# Mutating a nanobody against a Streptomyces acyl carrier protein

The starting design was a 124-residue nanobody that sat against a largely helical face of an acyl carrier protein from an unclassified Streptomyces.

Target sequence: MSGEPDQYVPKMCEIWGAVLDSPVGPDDDFFTLGGDSLVAVEIEIQVEQRLGLEVDFADFFAAPTPRQLTVTAHARSGGGSQAGAGPGQP

Starting nanobody: QVQLQESGGGLEQAGDSLRLSCAASGLTASTSDAGWFRQAPGKEREFVAYISSDGSSTYYTNSVKGRFTISRDNAKNTVYLQMNSLKPEDTAVYYCARFVRLGSSRRGGIFDYWGQGTQVTVSS

Predicted starting complex, target first:
Amino acid sequence: MSGEPDQYVPKMCEIWGAVLDSPVGPDDDFFTLGGDSLVAVEIEIQVEQRLGLEVDFADFFAAPTPRQLTVTAHARSGGGSQAGAGPGQP
Amino acid sequence: QVQLQESGGGLEQAGDSLRLSCAASGLTASTSDAGWFRQAPGKEREFVAYISSDGSSTYYTNSVKGRFTISRDNAKNTVYLQMNSLKPEDTAVYYCARFVRLGSSRRGGIFDYWGQGTQVTVSS
Repeated sequence: MSGEPDQYVPKMCEIWGAVLDSPVGPDDDFFTLGGDSLVAVEIEIQVEQRLGLEVDFADFFAAPTPRQLTVTAHARSGGGSQAGAGPGQP
Repeated sequence: QVQLQESGGGLEQAGDSLRLSCAASGLTASTSDAGWFRQAPGKEREFVAYISSDGSSTYYTNSVKGRFTISRDNAKNTVYLQMNSLKPEDTAVYYCARFVRLGSSRRGGIFDYWGQGTQVTVSS
């Protein structure tokens, strides 16, 4: 999977929604939704298993929405060795 | 037993400054990330600021950027939130948190510890 990051955003929202047991939109804030460290670890596992993307715990602070996290994770994983391509820009 | 104790809350006027402290015991400072969160009455808890265990990375929610600064003193096992240019919208109970990785691997999980909160009230 080497497409644009936007194609993963619906799946990222679905993963967050399943873990949080609540509807999740692409610009909803992880912490406002009730996310915590246990939720973050579950999302990391599901994202790796279902999307093949890597997510770190600190990413939730820099990129706290499904859209932002997708961009961060795709740049890290889809680009091979390219990491940190401007995550967390407001 | 891990204990986090916030202090420094109080009643301030808009435009004032206030510094919150969060002293921890029962955990190692250099292996825990830290954060500040806040919850206003009738609202959901929101993220305010984050600092990595070695202090090299900080992140802030947009509404506090440029006004709040998170810092830490690992020798004292204490995390701070400097709050400048306070606004009535900053009125909330402020909670500190520590995030500790479980086990020796990246996949070992993370456990979070929370303080009991300190009230900050900002009047116009």

All structures here were predicted by computer, and every outcome was calculated from the modelled interface rather than measured. Numbering runs sequentially along each chain, not by an antibody scheme.

The binder's framework residues Phe37 and Phe47 lay against target Phe31. Phe47 also joined Tyr50 and Tyr59 of CDR2 and Phe99 of CDR3 around target Phe61. Further along CDR3, Ile110 and Asp112 hydrogen-bonded to target Ser37.

## Phe99 to Tyr, Asp112 to Phe

Phe99 rested on target Phe57 and Phe61, and Asp112 bonded to target Ser37. Changing them to Tyr and Phe was predicted to be very detrimental to binding. The mutant could not be placed reliably, perhaps partly because phenylalanine's side chain cannot hydrogen-bond to serine.

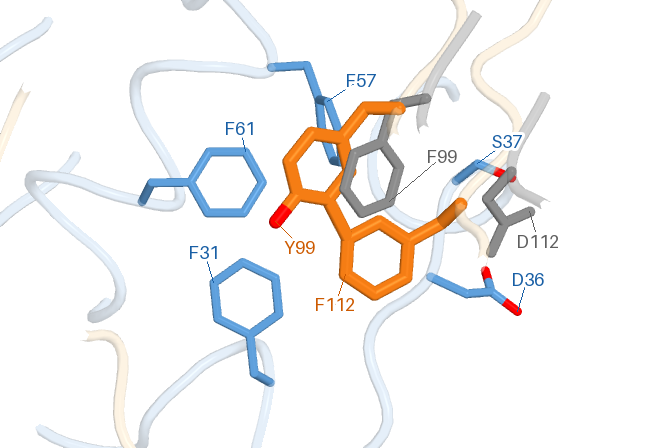
Asp112 to Phe and Phe99 to Tyr, with old side chains gray, new ones orange, and target Phe31, Asp36, Ser37, Phe57 and Phe61 blue. Dashes in these pictures mark polar contacts in a single prediction; the text counts only contacts that most of the models share.

## Phe99 to Gly, Ile110 to Ala

Both original side chains touched target Phe57. After they were shortened, the modelled complex was far less stable than the start and had no dependable pose. Removing so much hydrophobic bulk probably left Phe57 uncovered.

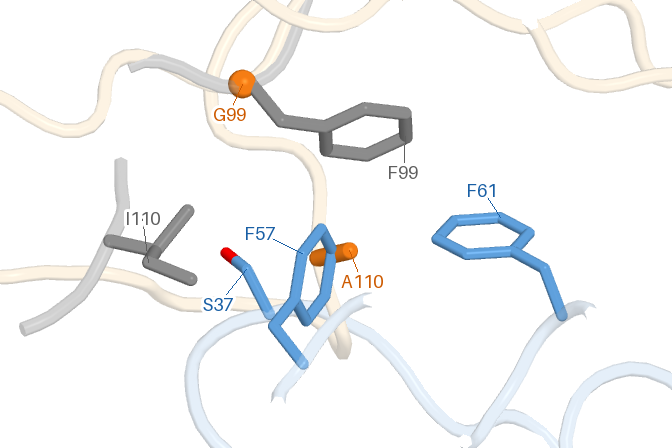
Ile110 to Ala and Phe99 to Gly, overlaid on the earlier pose, with target Ser37, Phe57 and Phe61.

## Tyr59 to Val, Arg101 to Leu

Tyr59 covered target Phe61 and Ala62, while Arg101 grazed target Phe57. With these mutations, the predicted complex seemed more loosely bound than the start. Its geometry was uncertain, but valine may be too short to replace the ring.

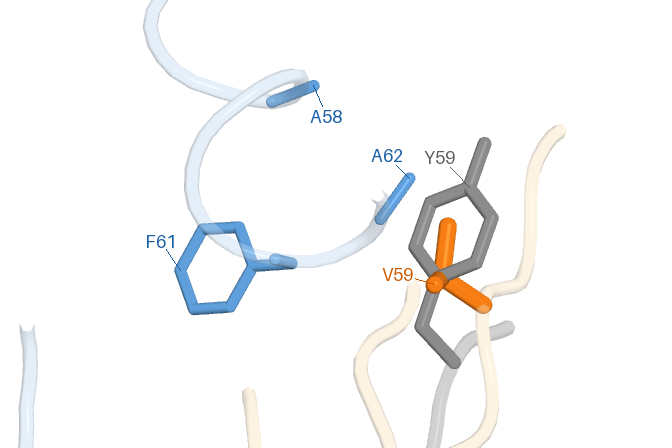
Tyr59 to Val beside target Ala58, Phe61 and Ala62.

## Tyr50 to Ser, Ile110 to Pro

Tyr50 lay against target Ala58 and Phe61, and the Ile110 backbone bonded to target Ser37. This mutant was a much weaker predicted hit than the start, with no clear placement. Serine gives up the ring and proline lacks a backbone NH, so either could have been responsible.

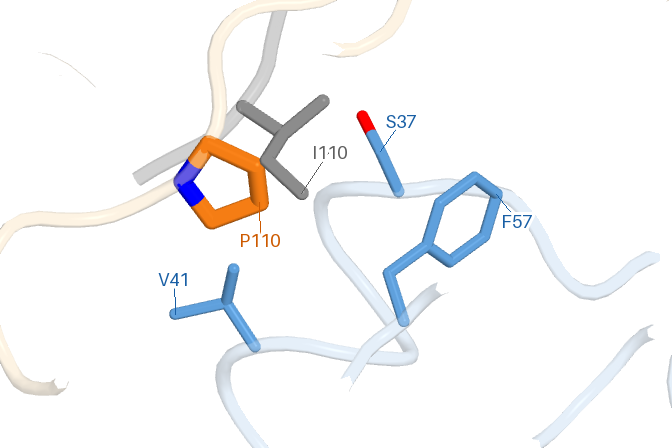
Ile110 to Pro beside target Ser37, Val41 and Phe57.

## Tyr59 to Arg, Phe99 to Leu

Both original rings touched target Phe61. The mutant's computed affinity was far lower than the starting design's. No trustworthy pose emerged, possibly because neither replacement reproduces aromatic packing.

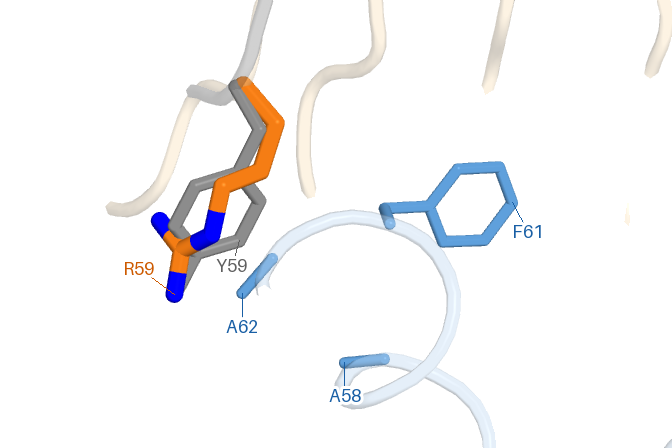
Tyr59 to Arg, overlaid on the earlier pose, with target Ala58, Phe61 and Ala62.

## Arg101 to Gly, Asp112 to His

Arg101 only brushed target Phe57, whereas Asp112 held target Ser37. These mutations were expected to harm binding severely relative to the start. The pose was unresolved; glycine may have loosened CDR3, and histidine may have met the serine poorly.

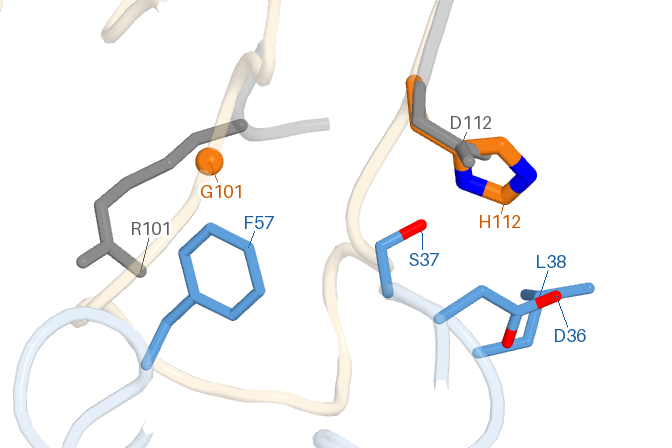
Asp112 to His and Arg101 to Gly, overlaid on the earlier pose, with target Asp36, Ser37, Leu38 and Phe57.

## Phe99 to Tyr, Asp112 to Glu

Phe99 spanned target Phe57 and Phe61, and Asp112 bonded to target Ser37. Following these mutations, the modelled complex was more stable, and this became the best design so far.

Tyr99 kept the aromatic contacts. Glu112 kept the hydrogen bond, lay against Ser37 and also bonded to its backbone. The longer side chain plausibly supplied useful reach, despite bringing its negative charge near target Asp36, though the tyrosine may have contributed too.

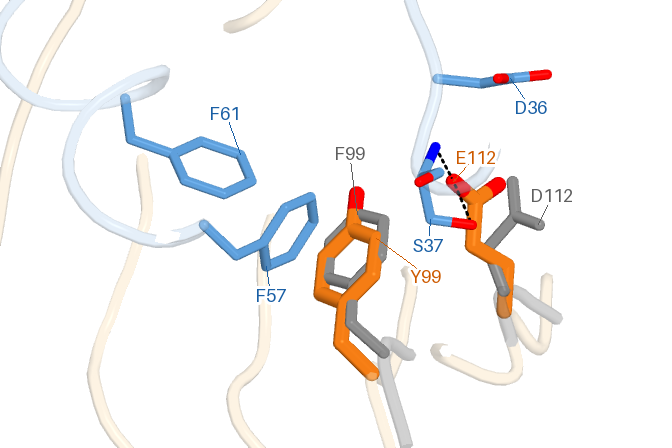
Asp112 to Glu and Phe99 to Tyr beside target Asp36, Ser37, Phe57 and Phe61.

## Tyr59 to Lys, Tyr99 to Phe

In the new design, both tyrosines touched target Phe61. With Lys and Phe in their places, the predicted complex seemed much looser and had no reliable arrangement. Since Phe99 had been tolerated at the start, losing the ring at 59 was the likelier cause.

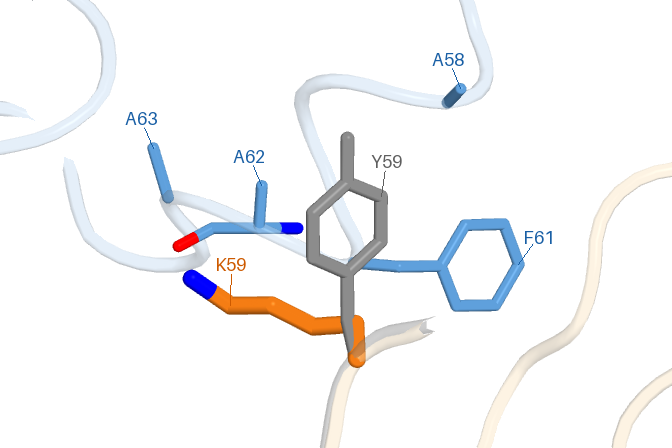
Tyr59 to Lys, overlaid on the earlier pose, with target Ala58, Phe61, Ala62 and Ala63.

## Tyr59 to Arg, Arg106 to Trp

Tyr59 covered target Phe61 and Ala62, and Arg106 in CDR3 formed a salt bridge with target Glu54. The mutant was a far weaker computed hit than the best design so far.

The binder shifted, leaving Arg59 on target Ala62 and Trp106 on target Phe57. Arg107 gained a salt bridge to target Glu44 and Glu112 moved away from target Asp36, but Ile110 lost its backbone bond to target Ser37. The gains apparently could not repay the lost anchoring.

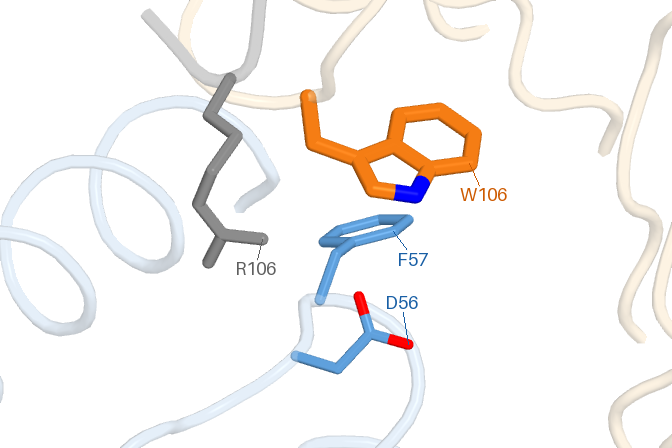
Arg106 to Trp beside target Asp56 and Phe57, with the old binder overlaid on the new pose.

## Tyr59 to Trp, Ile110 to Tyr

Tyr59 met target Phe61 and Ala62, while Ile110 nestled among target Ser37, Val41 and Phe57. With Trp and Tyr there, predicted affinity fell far below that of the best design so far. No convincing pose was found, and the bulkier side chains may simply not have fitted.

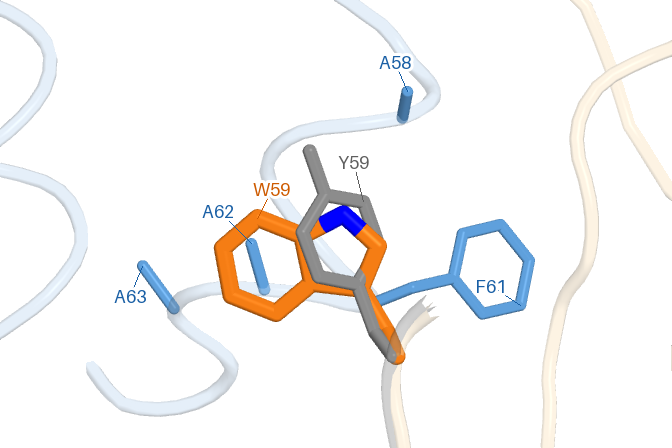
Tyr59 to Trp, overlaid on the earlier pose, with target Ala58, Phe61, Ala62 and Ala63.

## Tyr50 to Arg, Glu112 to Pro

Tyr50 contacted target Ala58 and Phe61, and Glu112 gripped target Ser37. The pair of mutations was predicted to be highly detrimental, and the binder's position became uncertain. Arginine would put charge on a nonpolar patch, and proline cannot make glutamate's hydrogen bonds.

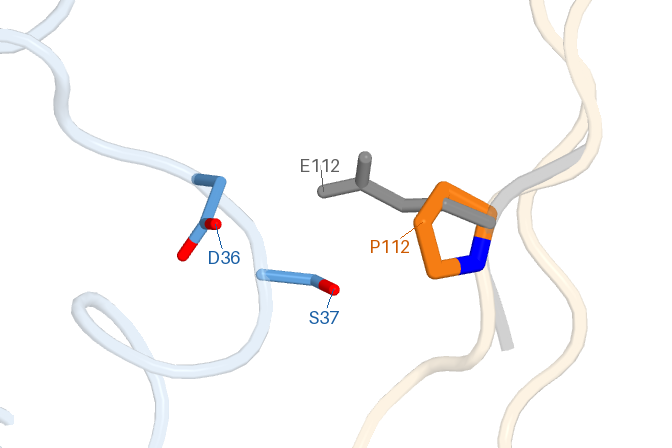
Glu112 to Pro, overlaid on the earlier pose, with target Asp36 and Ser37.

## Tyr99 to Phe, Arg106 to Val

Tyr99 lay across target Phe57 and Phe61, and Arg106 paired with target Glu54. Following these mutations, the modelled complex was less stable than that of the best design so far.

Phe99 met the same rings, Val106 settled on target Val41 and Glu44, and Glu112 no longer sat close to target Asp36. Losing the salt bridge, the tyrosine hydroxyl or both probably outweighed the new packing.

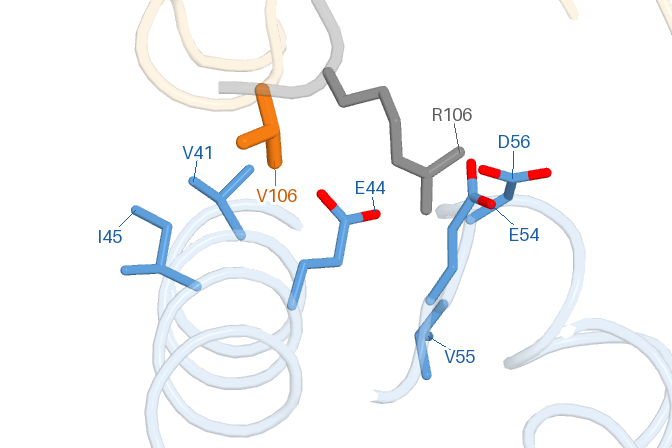
Arg106 to Val beside target Val41, Glu44, Ile45, Glu54, Val55 and Asp56.

## Tyr50 to Val, Tyr99 to Trp

These tyrosines both leaned on target Phe61. After their replacement, the computed complex seemed much more loosely bound, with no settled pose. Valine may have left a gap, or tryptophan may have crowded the target's rings.

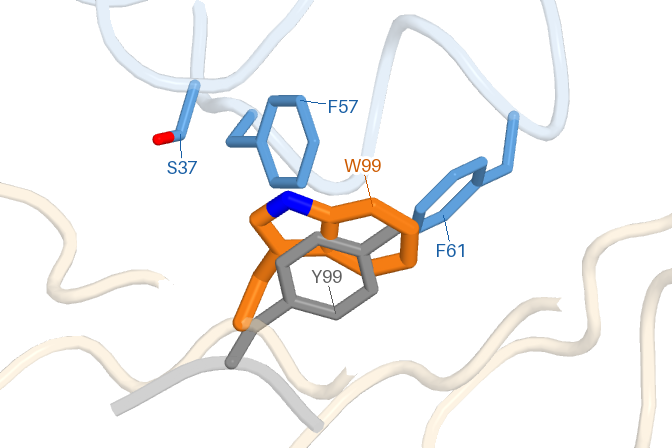
Tyr99 to Trp beside target Ser37, Phe57 and Phe61.

## Thr31 to Asn, Glu112 to Asp

The binder's Thr31, in CDR1, made no lasting contact, while Glu112 bonded to the side chain and backbone of target Ser37. This mutant was a weaker predicted hit than the best design so far. Asp112 still held the serine but lost the bond to its backbone. Asn31 stayed off the target, so glutamate's extra reach was probably what mattered.

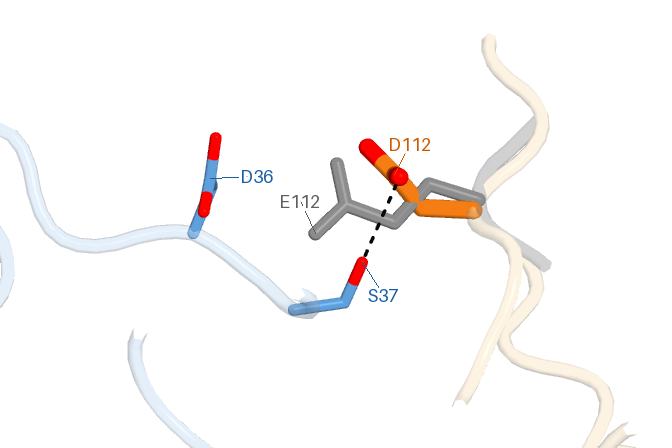
Glu112 to Asp beside target Asp36 and Ser37.

## Asp33 to Glu, Arg107 to Tyr

Neither Asp33 in CDR1 nor Arg107 in CDR3 touched the target consistently. The mutant's computed affinity was higher, making it the best design so far.

Tyr107 lay against target Ile45 and Glu48 and hydrogen-bonded to the latter, while Glu33 just grazed target Phe57 and Ala58. The tyrosine's new foothold looked the likelier contributor, although the two mutations were never separated.

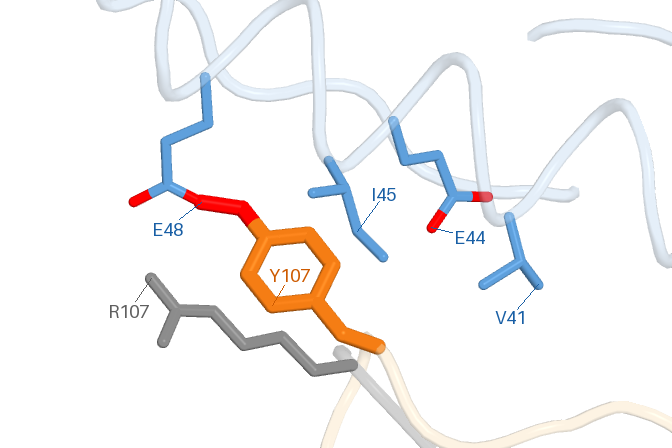
Arg107 to Tyr beside target Val41, Glu44, Ile45 and Glu48.

## Ile110 to Val, Phe111 to Gln

Ile110 touched target Ser37, Val41 and Phe57, and its neighbour Phe111 had no regular partner on the target. These mutations were predicted to benefit binding, and both were carried forward.

Val110 kept the backbone bond and the packing on Ser37 and Phe57 but no longer reached Val41, and Gln111 stayed clear of the target. The contacts did not explain the gain.

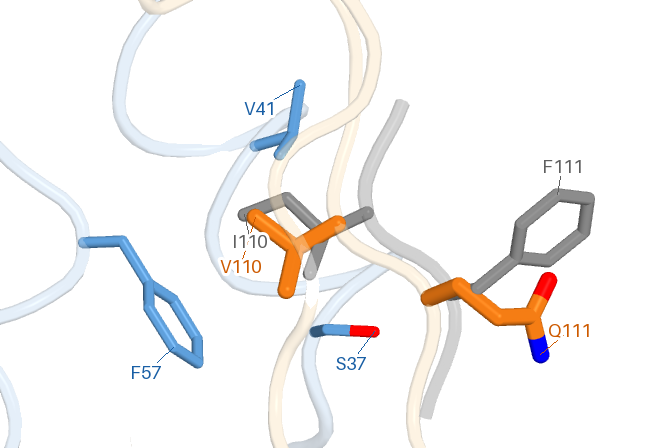
Ile110 to Val and Phe111 to Gln beside target Ser37, Val41 and Phe57.

## Tyr59 to Phe, Gly109 to Ala

Tyr59 covered target Phe61 and Ala62, and Gly109 in CDR3 skimmed target Val41. After these mutations, the modelled complex was less stable than that of the best design so far.

Phe59 packed as the tyrosine had, and Ala109 made no consistent contact. Elsewhere, Glu33 settled on target Phe57, Arg101 switched its salt bridge from target Asp56 to target Glu44, and Arg106 took up Asp56. The added methyl may have rearranged CDR3, or the lost hydroxyl may have mattered.

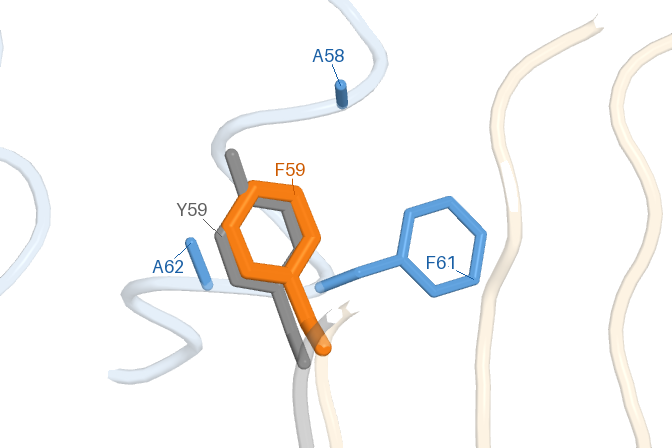
Tyr59 to Phe beside target Ala58, Phe61 and Ala62.

## Arg101 to Pro, Tyr107 to Leu

Arg101 formed a salt bridge with target Asp56, while Tyr107 rested on target Glu44 and Ile45 and bonded to target Glu48. With Pro and Leu, the predicted complex seemed more loosely bound. Leu107 kept the packing without the hydrogen bond, and Pro101 lost touch with the target, so either missing polar interaction could have been responsible.

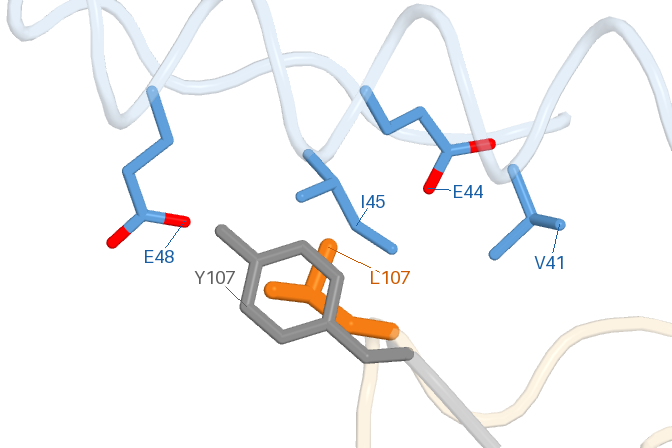
Tyr107 to Leu beside target Val41, Glu44, Ile45 and Glu48.

## The final design and what the target wants

The best design overall carried Asp33 to Glu, Phe99 to Tyr, Arg107 to Tyr, Ile110 to Val, Phe111 to Gln and Asp112 to Glu. It was predicted to bind far better than the start, with a confidently modelled interface.

Final nanobody: QVQLQESGGGLEQAGDSLRLSCAASGLTASTSEAGWFRQAPGKEREFVAYISSDGSSTYYTNSVKGRFTISRDNAKNTVYLQMNSLKPEDTAVYYCARYVRLGSSRYGGVQEYWGQGTQVTVSS

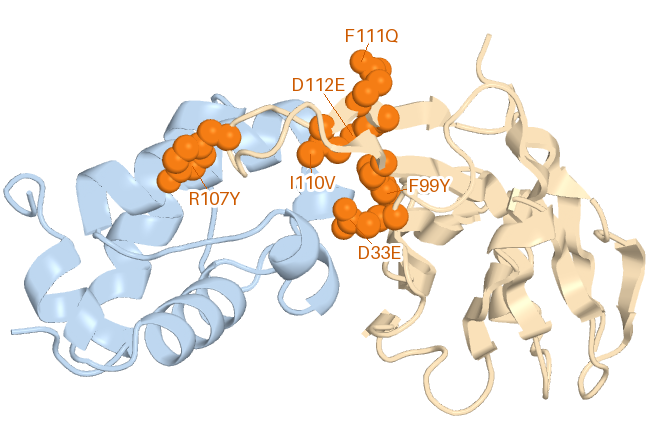
The final complex, with the target pale blue, the binder pale orange and the side chains that differ from the start as orange spheres.

The predictions favored an aromatic core, with binder Phe37, Phe47, Tyr50, Tyr59 and Tyr99 covering target Phe31, Phe57 and Phe61. At target Ser37, they favored a modest branched side chain at binder position 110, its backbone free to hydrogen-bond, and a glutamate at 112 long enough to reach the serine's backbone. Along the acidic rim, the preferred design set Arg101 against target Asp56 and Arg106 against target Glu48 and Glu54, with Tyr107 both packing on target Ile45 and bonding to Glu48.

Because the mutations came in pairs, blame for single residues remained an inference. Still, the predictions argued against replacing Tyr50 or Tyr59, shrinking or greatly enlarging the side chain at 99, putting alanine, proline or tyrosine at 110, removing the acid at 112, or giving up the arginines at 101 and 106.